# Antibody Fv design against a monooxygenase

The target was a monooxygenase from the Mycobacterium ulcerans group.

Target sequence: MSAREQHASTTVGIVLMKSEEADGTVAYFTAECPQVRIQDRHTFYLCETEGMIRIPLAEVEEFLGKPLTMSRFLVVMSSYYGRARVEDDAFVITSEMSQLEPASS

Starting Fv, with each chain numbered sequentially: VH: QVQLQQSGPRLVRPSQTLSLTCAISGDSITTSGVFWSWIRQSPSRGLEWLGRTFYVQTWLNDYAVSVKSRITVNPDTSRNQFTLQLNSVTPEDTALYYCARQTDLDYTEIFDYWGQGTLVTVSS VL: QSALTQPASVSGSPGQSITISCTGTSSDVKKLRSVSWYQQHPDKAPKVLLYDFSKRISGVSSRFSGSKSGNTASLTISGLQAEDQADYHCSSELSPTTWVFGGGTKLTVL

All structures were computer models, and the effects on binding were predicted from them rather than measured.

## Light CDR3 and heavy CDR2

Trial 1 made the edit light T97R, and predicted binding was greatly reduced. Light Thr97 had rested against Val86 on a target strand. The variant could not be placed reliably on the target, so a poor fit for the long, charged arginine beside valine is only an inference.

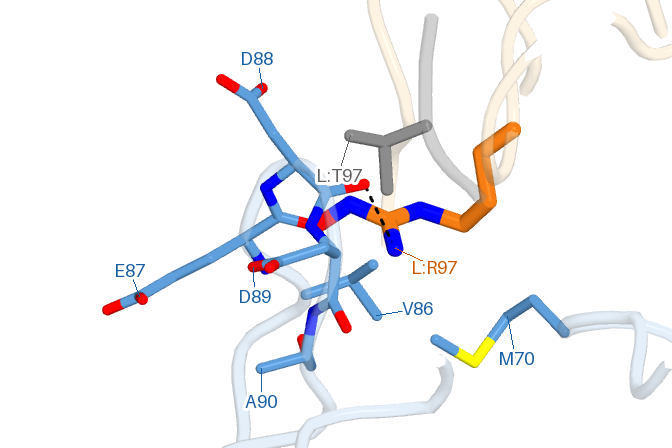
Light T97R near target Met70, Val86 and Asp89, with the old side chain gray, the new one orange and target residues blue. In every panel, a dashed line is a polar contact in that particular model; some don't hold up in repeat predictions, and the text doesn't count them.

Trial 2 combined heavy Q57I + light P96S + light T97S and gave much weaker predicted binding. Heavy Gln57 had hydrogen-bonded to the backbone of target Tyr80, which an isoleucine side chain cannot do. The light residues had covered target Leu57, Asp89 and Val86, and serines offer less nonpolar surface. No dependable complex emerged, and the edits could not be judged separately.

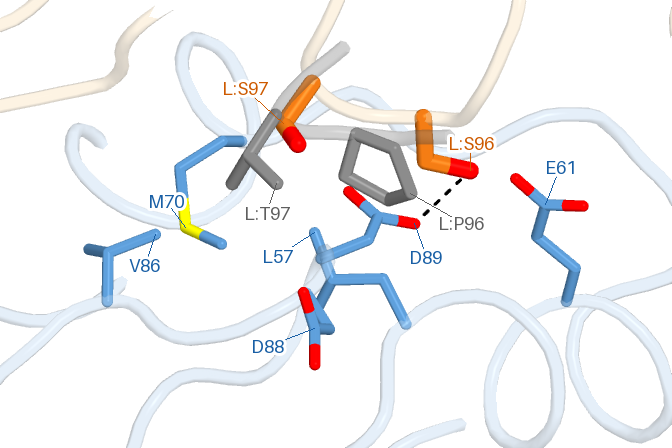
Light P96S + T97S near target Leu57, Val86 and Asp89.

## Heavy CDR1 and CDR2

In trial 3, heavy S32K greatly improved predicted binding. The serine had only grazed target Leu74, whereas lysine lay against target Val75 and hydrogen-bonded to the backbones of Val75 and Met77. Its length probably let the amino group reach carbonyls where a target helix gives way to a strand. This design became the current lead.

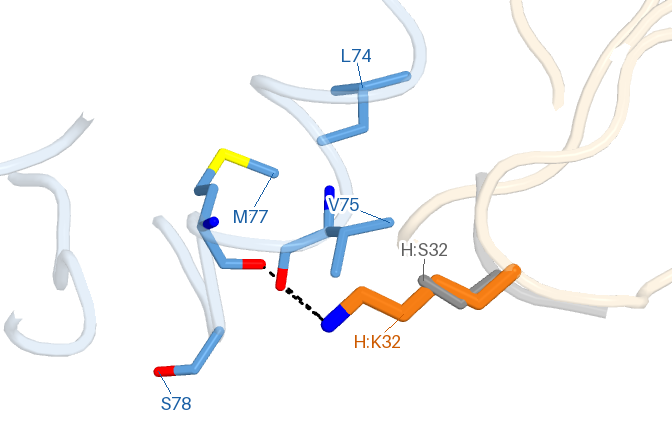
Heavy S32K beside target Leu74, Val75 and Met77.

Trial 4, heavy F54W + heavy Q57W + light T98Y, was expected to hurt binding severely. Heavy Phe54 had contacted target Leu74, heavy Gln57 had lain along target Ser79 and Tyr80, and light Thr98 had brushed target Asp89. The larger rings may have crowded the interface, but the model was too uncertain to show it.

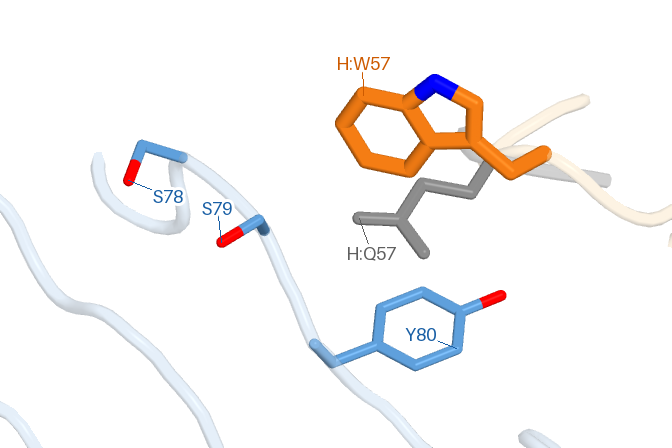
Heavy Q57W beside target Ser78, Ser79 and Tyr80.

With heavy G33L + R52K + Q57L in trial 5, predicted binding was far weaker. The backbone of heavy Gly33 had bonded to target Ser71, while heavy Arg52 had scarcely reached target Met70. Leucine cannot supply the side-chain hydrogen bond of heavy Gln57, although without a trustworthy structure the cause stayed open.

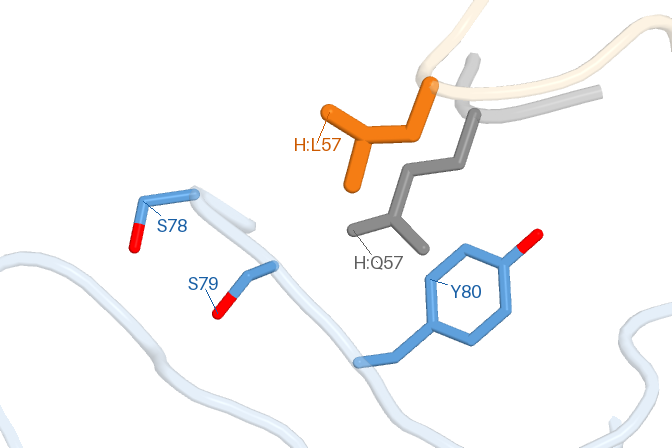
Heavy Q57L beside target Ser78, Ser79 and Tyr80.

Trial 6 tried heavy V56A and left predicted binding essentially unchanged. Valine had touched target Leu74 and Tyr80; alanine still met Leu74 and engaged Tyr80 through a backbone hydrogen bond. Light Thr97 lost its contact with target Asp89. Valine's extra methyl groups seemed dispensable, but the edit was not adopted in this trial.

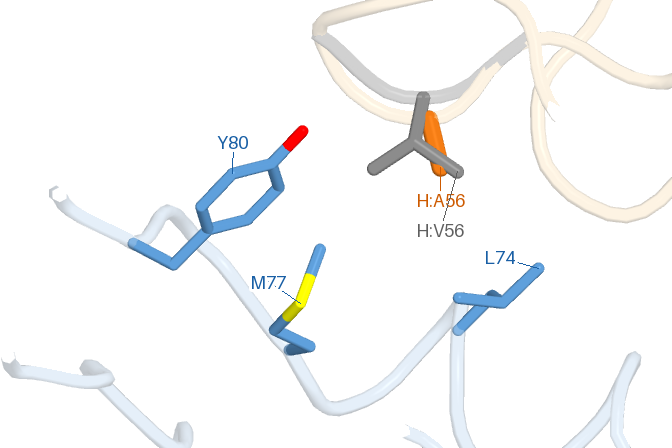
Heavy V56A near target Leu74, Met77 and Tyr80.

Heavy K32S + heavy Q57G + light P96A, in trial 7, sharply reduced predicted binding. Heavy Ser32 gave up the bonds to the target backbone at Val75 and Met77, heavy Gly57 held no lasting contact, and heavy Val56 lost its packing against target Tyr80. Light Ala96 kept target Leu57 and exchanged Asp89 for Met70. The lost hydrogen bonds plausibly contributed, outweighing a new contact between heavy Leu60 and target Arg85.

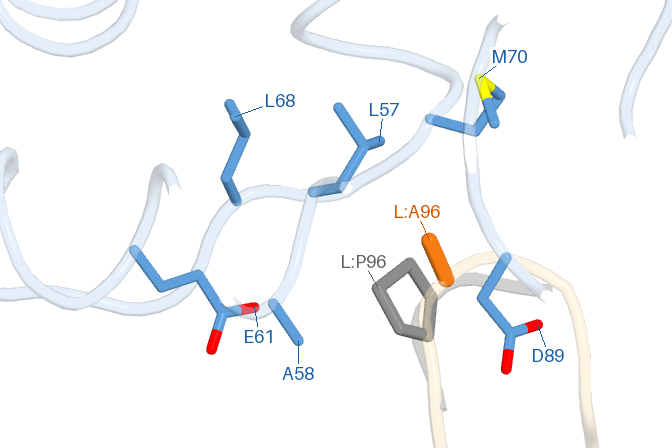
Light P96A near target Leu57, Met70 and Asp89.

Trial 8 introduced heavy T58M, and predicted binding was weaker. Threonine had made only glancing contact with target Tyr80, and methionine did little more with Tyr80 and Ala84. Light Pro96 gained a contact with target Ala58. These changes did not explain the decline.

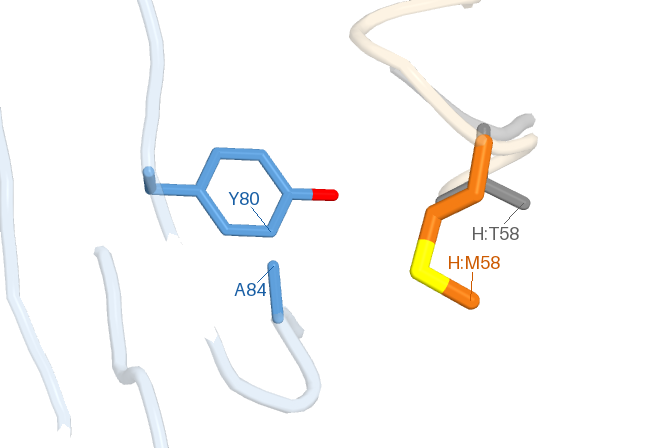
Heavy T58M near target Tyr80 and Ala84.

Trial 9, heavy K32S + Q57G + Q102L, was expected to hurt binding. As in trial 7, heavy positions 32 and 57 lost their hydrogen bonds to the target backbone, while neither residue at heavy 102 engaged the target consistently. The shared edits were the likeliest cause. The drop was smaller than in trial 7, a difference that could reflect either trial's third edit.

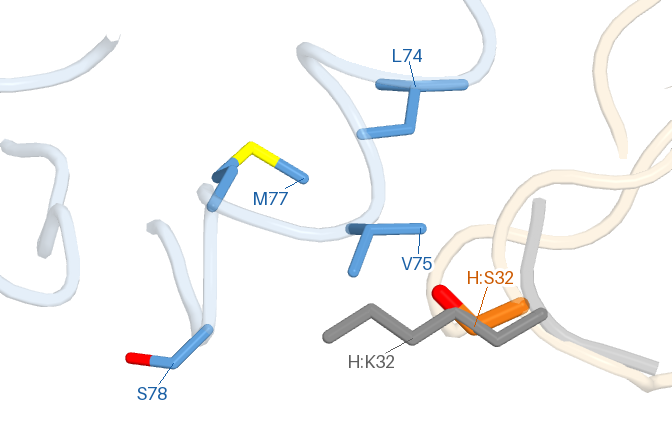
Heavy K32S beside target Leu74, Val75 and Met77.

After heavy G33E in trial 10, predicted binding was about the same. Glutamate traded glycine's backbone bond to target Ser71 for contact with target Val75, and heavy Lys32 lost its Val75 packing and Met77 bond. New contacts, from heavy Phe54 to target Met70 and from heavy Leu60 to target Arg85 and Val86, may have compensated. The current lead kept glycine.

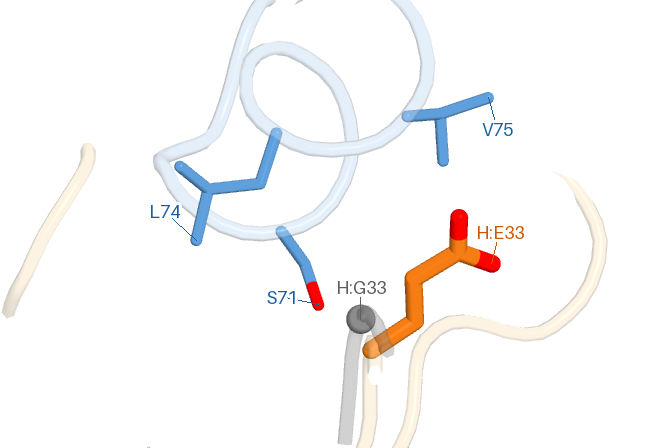
Heavy G33E beside target Ser71, Leu74 and Val75.

## Heavy CDR3 with CDR2

Trial 11 brought together heavy R52V + Q57M + Y107D, and predicted binding was greatly reduced. Heavy Tyr107 had bonded to target Glu21 and lain against target Lys66 and Arg72. Aspartate formed only a salt bridge to Lys66, and heavy Asp104 lost its own bridge to Arg72. Heavy Met57 still met target Ser79 and Tyr80 but lacked the hydrogen bond, and heavy Val52 made no stable contact. The new charge pair, with gains at heavy Glu109 and light Thr97, apparently could not repay these losses.

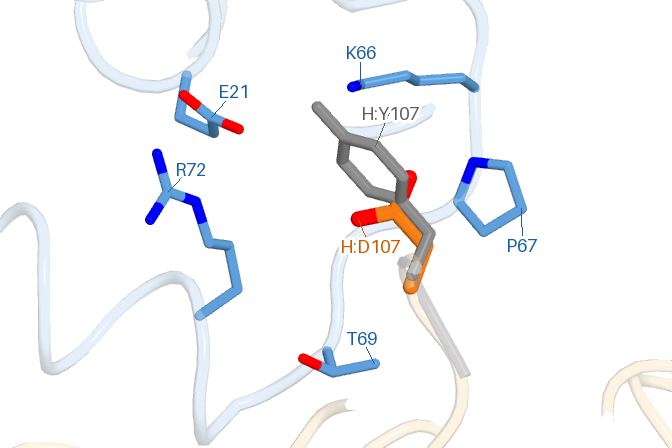
Heavy Y107D among target Glu21, Lys66 and Arg72.

In trial 12, heavy Q57E + N61M + Y107Q made predicted binding much weaker. Heavy Asn61 had been only marginally close to target Val86. Glutamate lacks the amide donor that heavy Gln57 could offer target Tyr80, and glutamine lacks the broad ring of heavy Tyr107. Either change could matter, but no reliable arrangement of the complex was found.

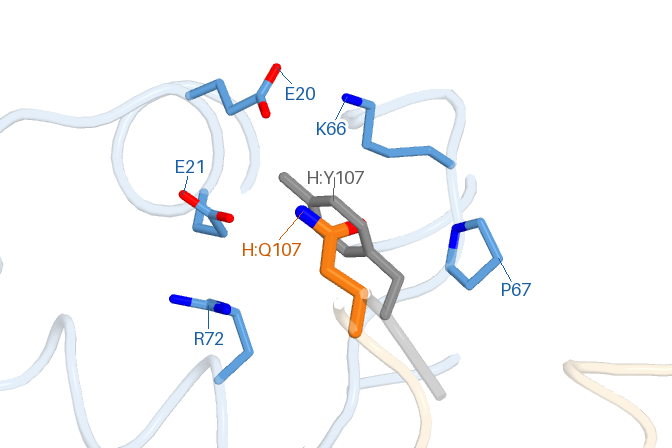
Heavy Y107Q among target Glu21, Lys66 and Arg72.

## Heavy CDR2 and the light-chain loops

Trial 13 made heavy V56A + light S34G + light I57P, and predicted binding improved. Heavy Ala56 again kept target Leu74 and replaced packing against Tyr80 with a backbone bond. Heavy Phe54 gained target Met70, and light Thr97 lost its packing against target Asp89. Neither edited light position held the target before or after, so the contacts gave no clear explanation. All three edits joined heavy S32K in the current lead.

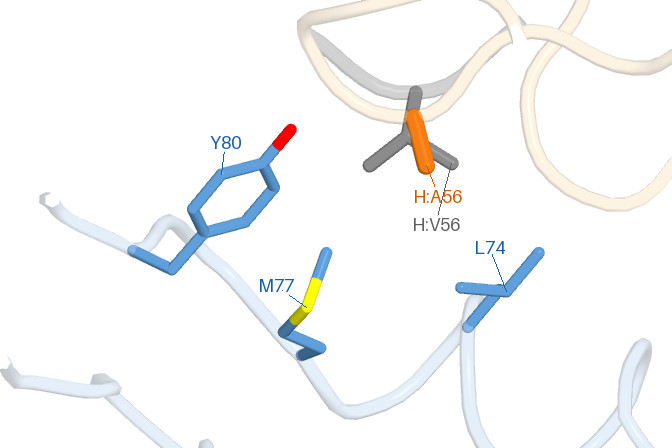
Heavy V56A near target Leu74, Met77 and Tyr80.

Trial 14, the reversion light G34S, left predicted binding effectively unchanged. Neither residue had a persistent target contact, though heavy Phe54 exchanged target Met70 for Val86. With trial 6, this suggested that the preceding gain involved light I57P, alone or in combination, perhaps through loop shape. Light Gly34 stayed.

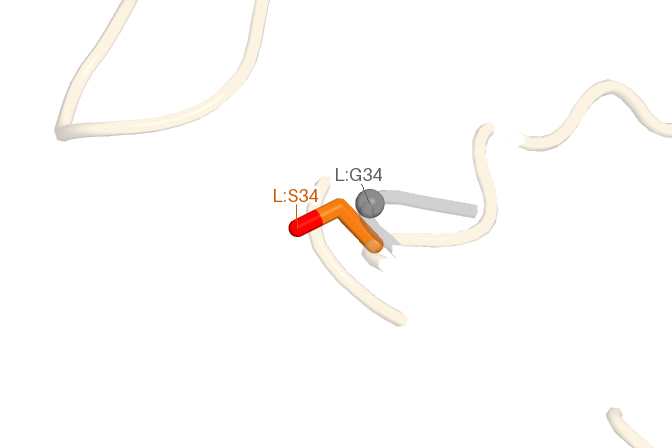
Light G34S, with no target residue close enough to be drawn.

Light P96Y, in trial 15, gave stronger predicted binding. Tyrosine kept proline's contacts with target Leu57 and Asp89 and extended to Ala58 and Glu61 on the target helix. It also hydrogen-bonded to Glu61 and made a backbone bond with Asp89. A ring tipped with a hydroxyl probably suited this mixed nonpolar and acidic patch. Elsewhere, heavy Tyr107 gained a bond to target Lys66 and contact with Pro67, while heavy Phe54 lost target Met70. The edit entered the current lead.

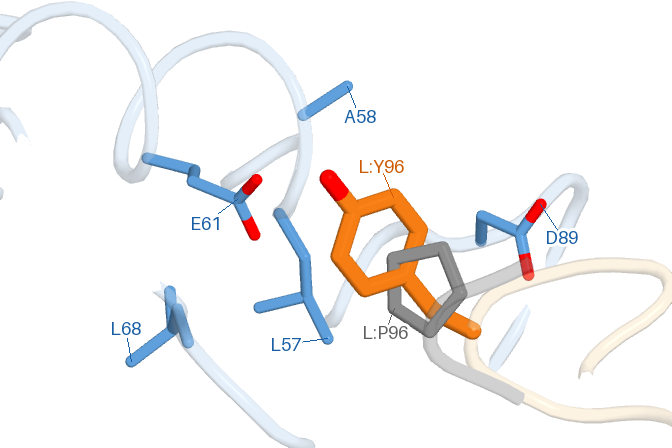
Light P96Y among target Leu57, Ala58, Glu61 and Asp89.

## Heavy CDR1 and CDR3

Trial 16 tested heavy G33Y, which reduced predicted binding. Tyrosine retained the backbone bond to target Ser71 and added contact with Leu74 and Val75, but heavy Lys32 lost its Val75 packing and Met77 bond. Heavy Asp104 also replaced heavy Glu109 in packing against Ser71. The ring may have competed with the neighbouring lysine for the same surface.

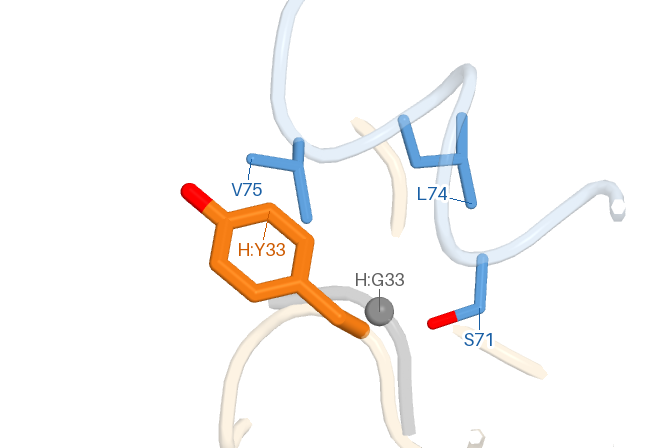
Heavy G33Y beside target Ser71, Leu74 and Val75.

With heavy T103S in trial 17, predicted binding was about unchanged. Neither side chain engaged the target steadily, so removing a methyl group probably mattered little. The edit was not kept.

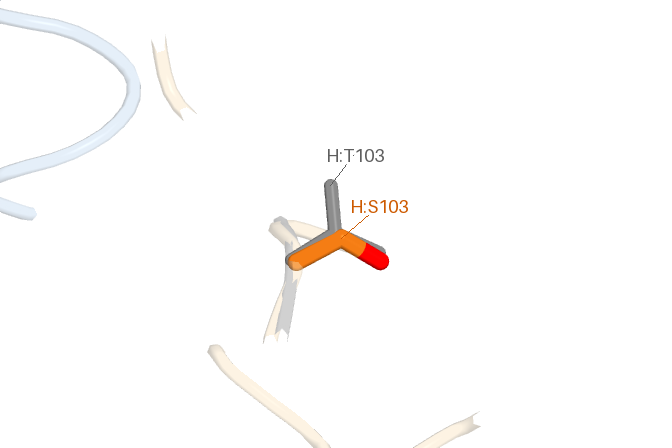
Heavy T103S, with no target residue close enough to be drawn.

Trial 18, heavy G33F, was expected to hurt binding. Like tyrosine, phenylalanine kept the bond to target Ser71, covered Leu74 and Val75, and cost heavy Lys32 the same contacts. Heavy Tyr107 also lost its bond to target Lys66. Glutamate had disturbed the lysine without a net penalty, so that loss alone was an incomplete explanation; rigid rings may be harder to accommodate here.

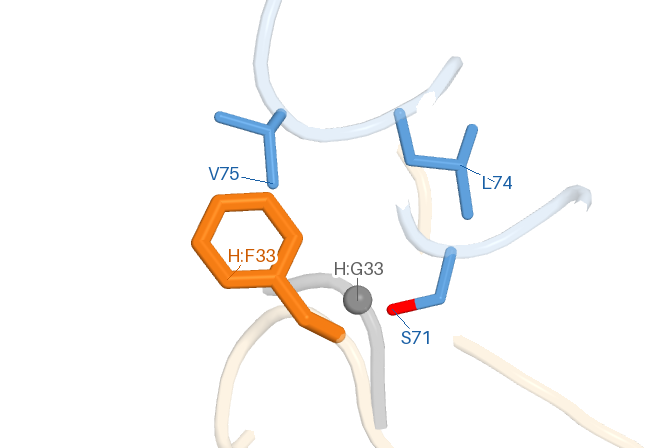
Heavy G33F beside target Ser71, Leu74 and Val75.

## The whole interface

The best design came from trial 15 and carried heavy S32K + V56A with light S34G + I57P + P96Y. Its predicted binding was much stronger than that of the starting Fv, and its interface was modelled with confidence.

Final sequence: VH: QVQLQQSGPRLVRPSQTLSLTCAISGDSITTKGVFWSWIRQSPSRGLEWLGRTFYAQTWLNDYAVSVKSRITVNPDTSRNQFTLQLNSVTPEDTALYYCARQTDLDYTEIFDYWGQGTLVTVSS VL: QSALTQPASVSGSPGQSITISCTGTSSDVKKLRGVSWYQQHPDKAPKVLLYDFSKRPSGVSSRFSGSKSGNTASLTISGLQAEDQADYHCSSELSYTTWVFGGGTKLTVL

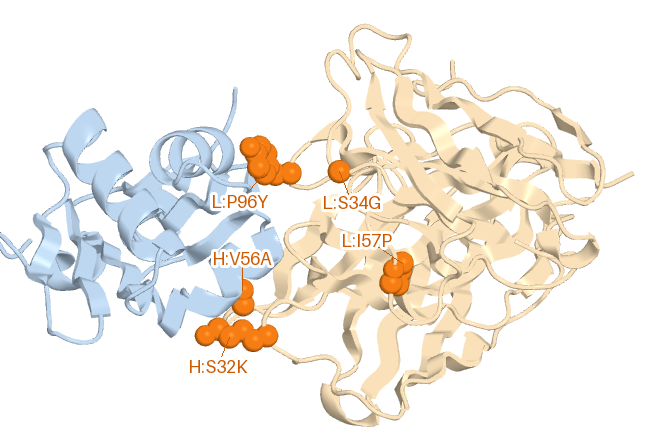
The final complex, with the target pale blue, the binder pale orange and side chains that differ from the start as orange spheres.

The predictions most clearly favor a long hydrogen-bond donor, lysine, at heavy 32 to reach the target backbone at Val75 and Met77. They also favor tyrosine at light 96, spanning target Leu57, Ala58, Glu61 and Asp89. Heavy 56 can be small, and light Pro57 may help indirectly.

They also support keeping the amide of heavy Gln57 against target Tyr80 and the ring of heavy Tyr107 against target Lys66 and Arg72. Every replacement accompanied weaker predicted binding, though always alongside other edits. Heavy Phe35 and Phe54 supplied aromatic packing around target Leu74, and heavy Glu109 bonded to the target backbone at Met70 and Ser71. Salt bridges joined heavy Asp104 to target Arg72 and light Arg33 to target Glu61. None of these positions was tested alone.

The predictions disfavor aromatic rings at heavy 33, methionine at heavy 58 and arginine at light 97. Added contacts did not always strengthen predicted binding, so each should be weighed against what neighbouring residues give up.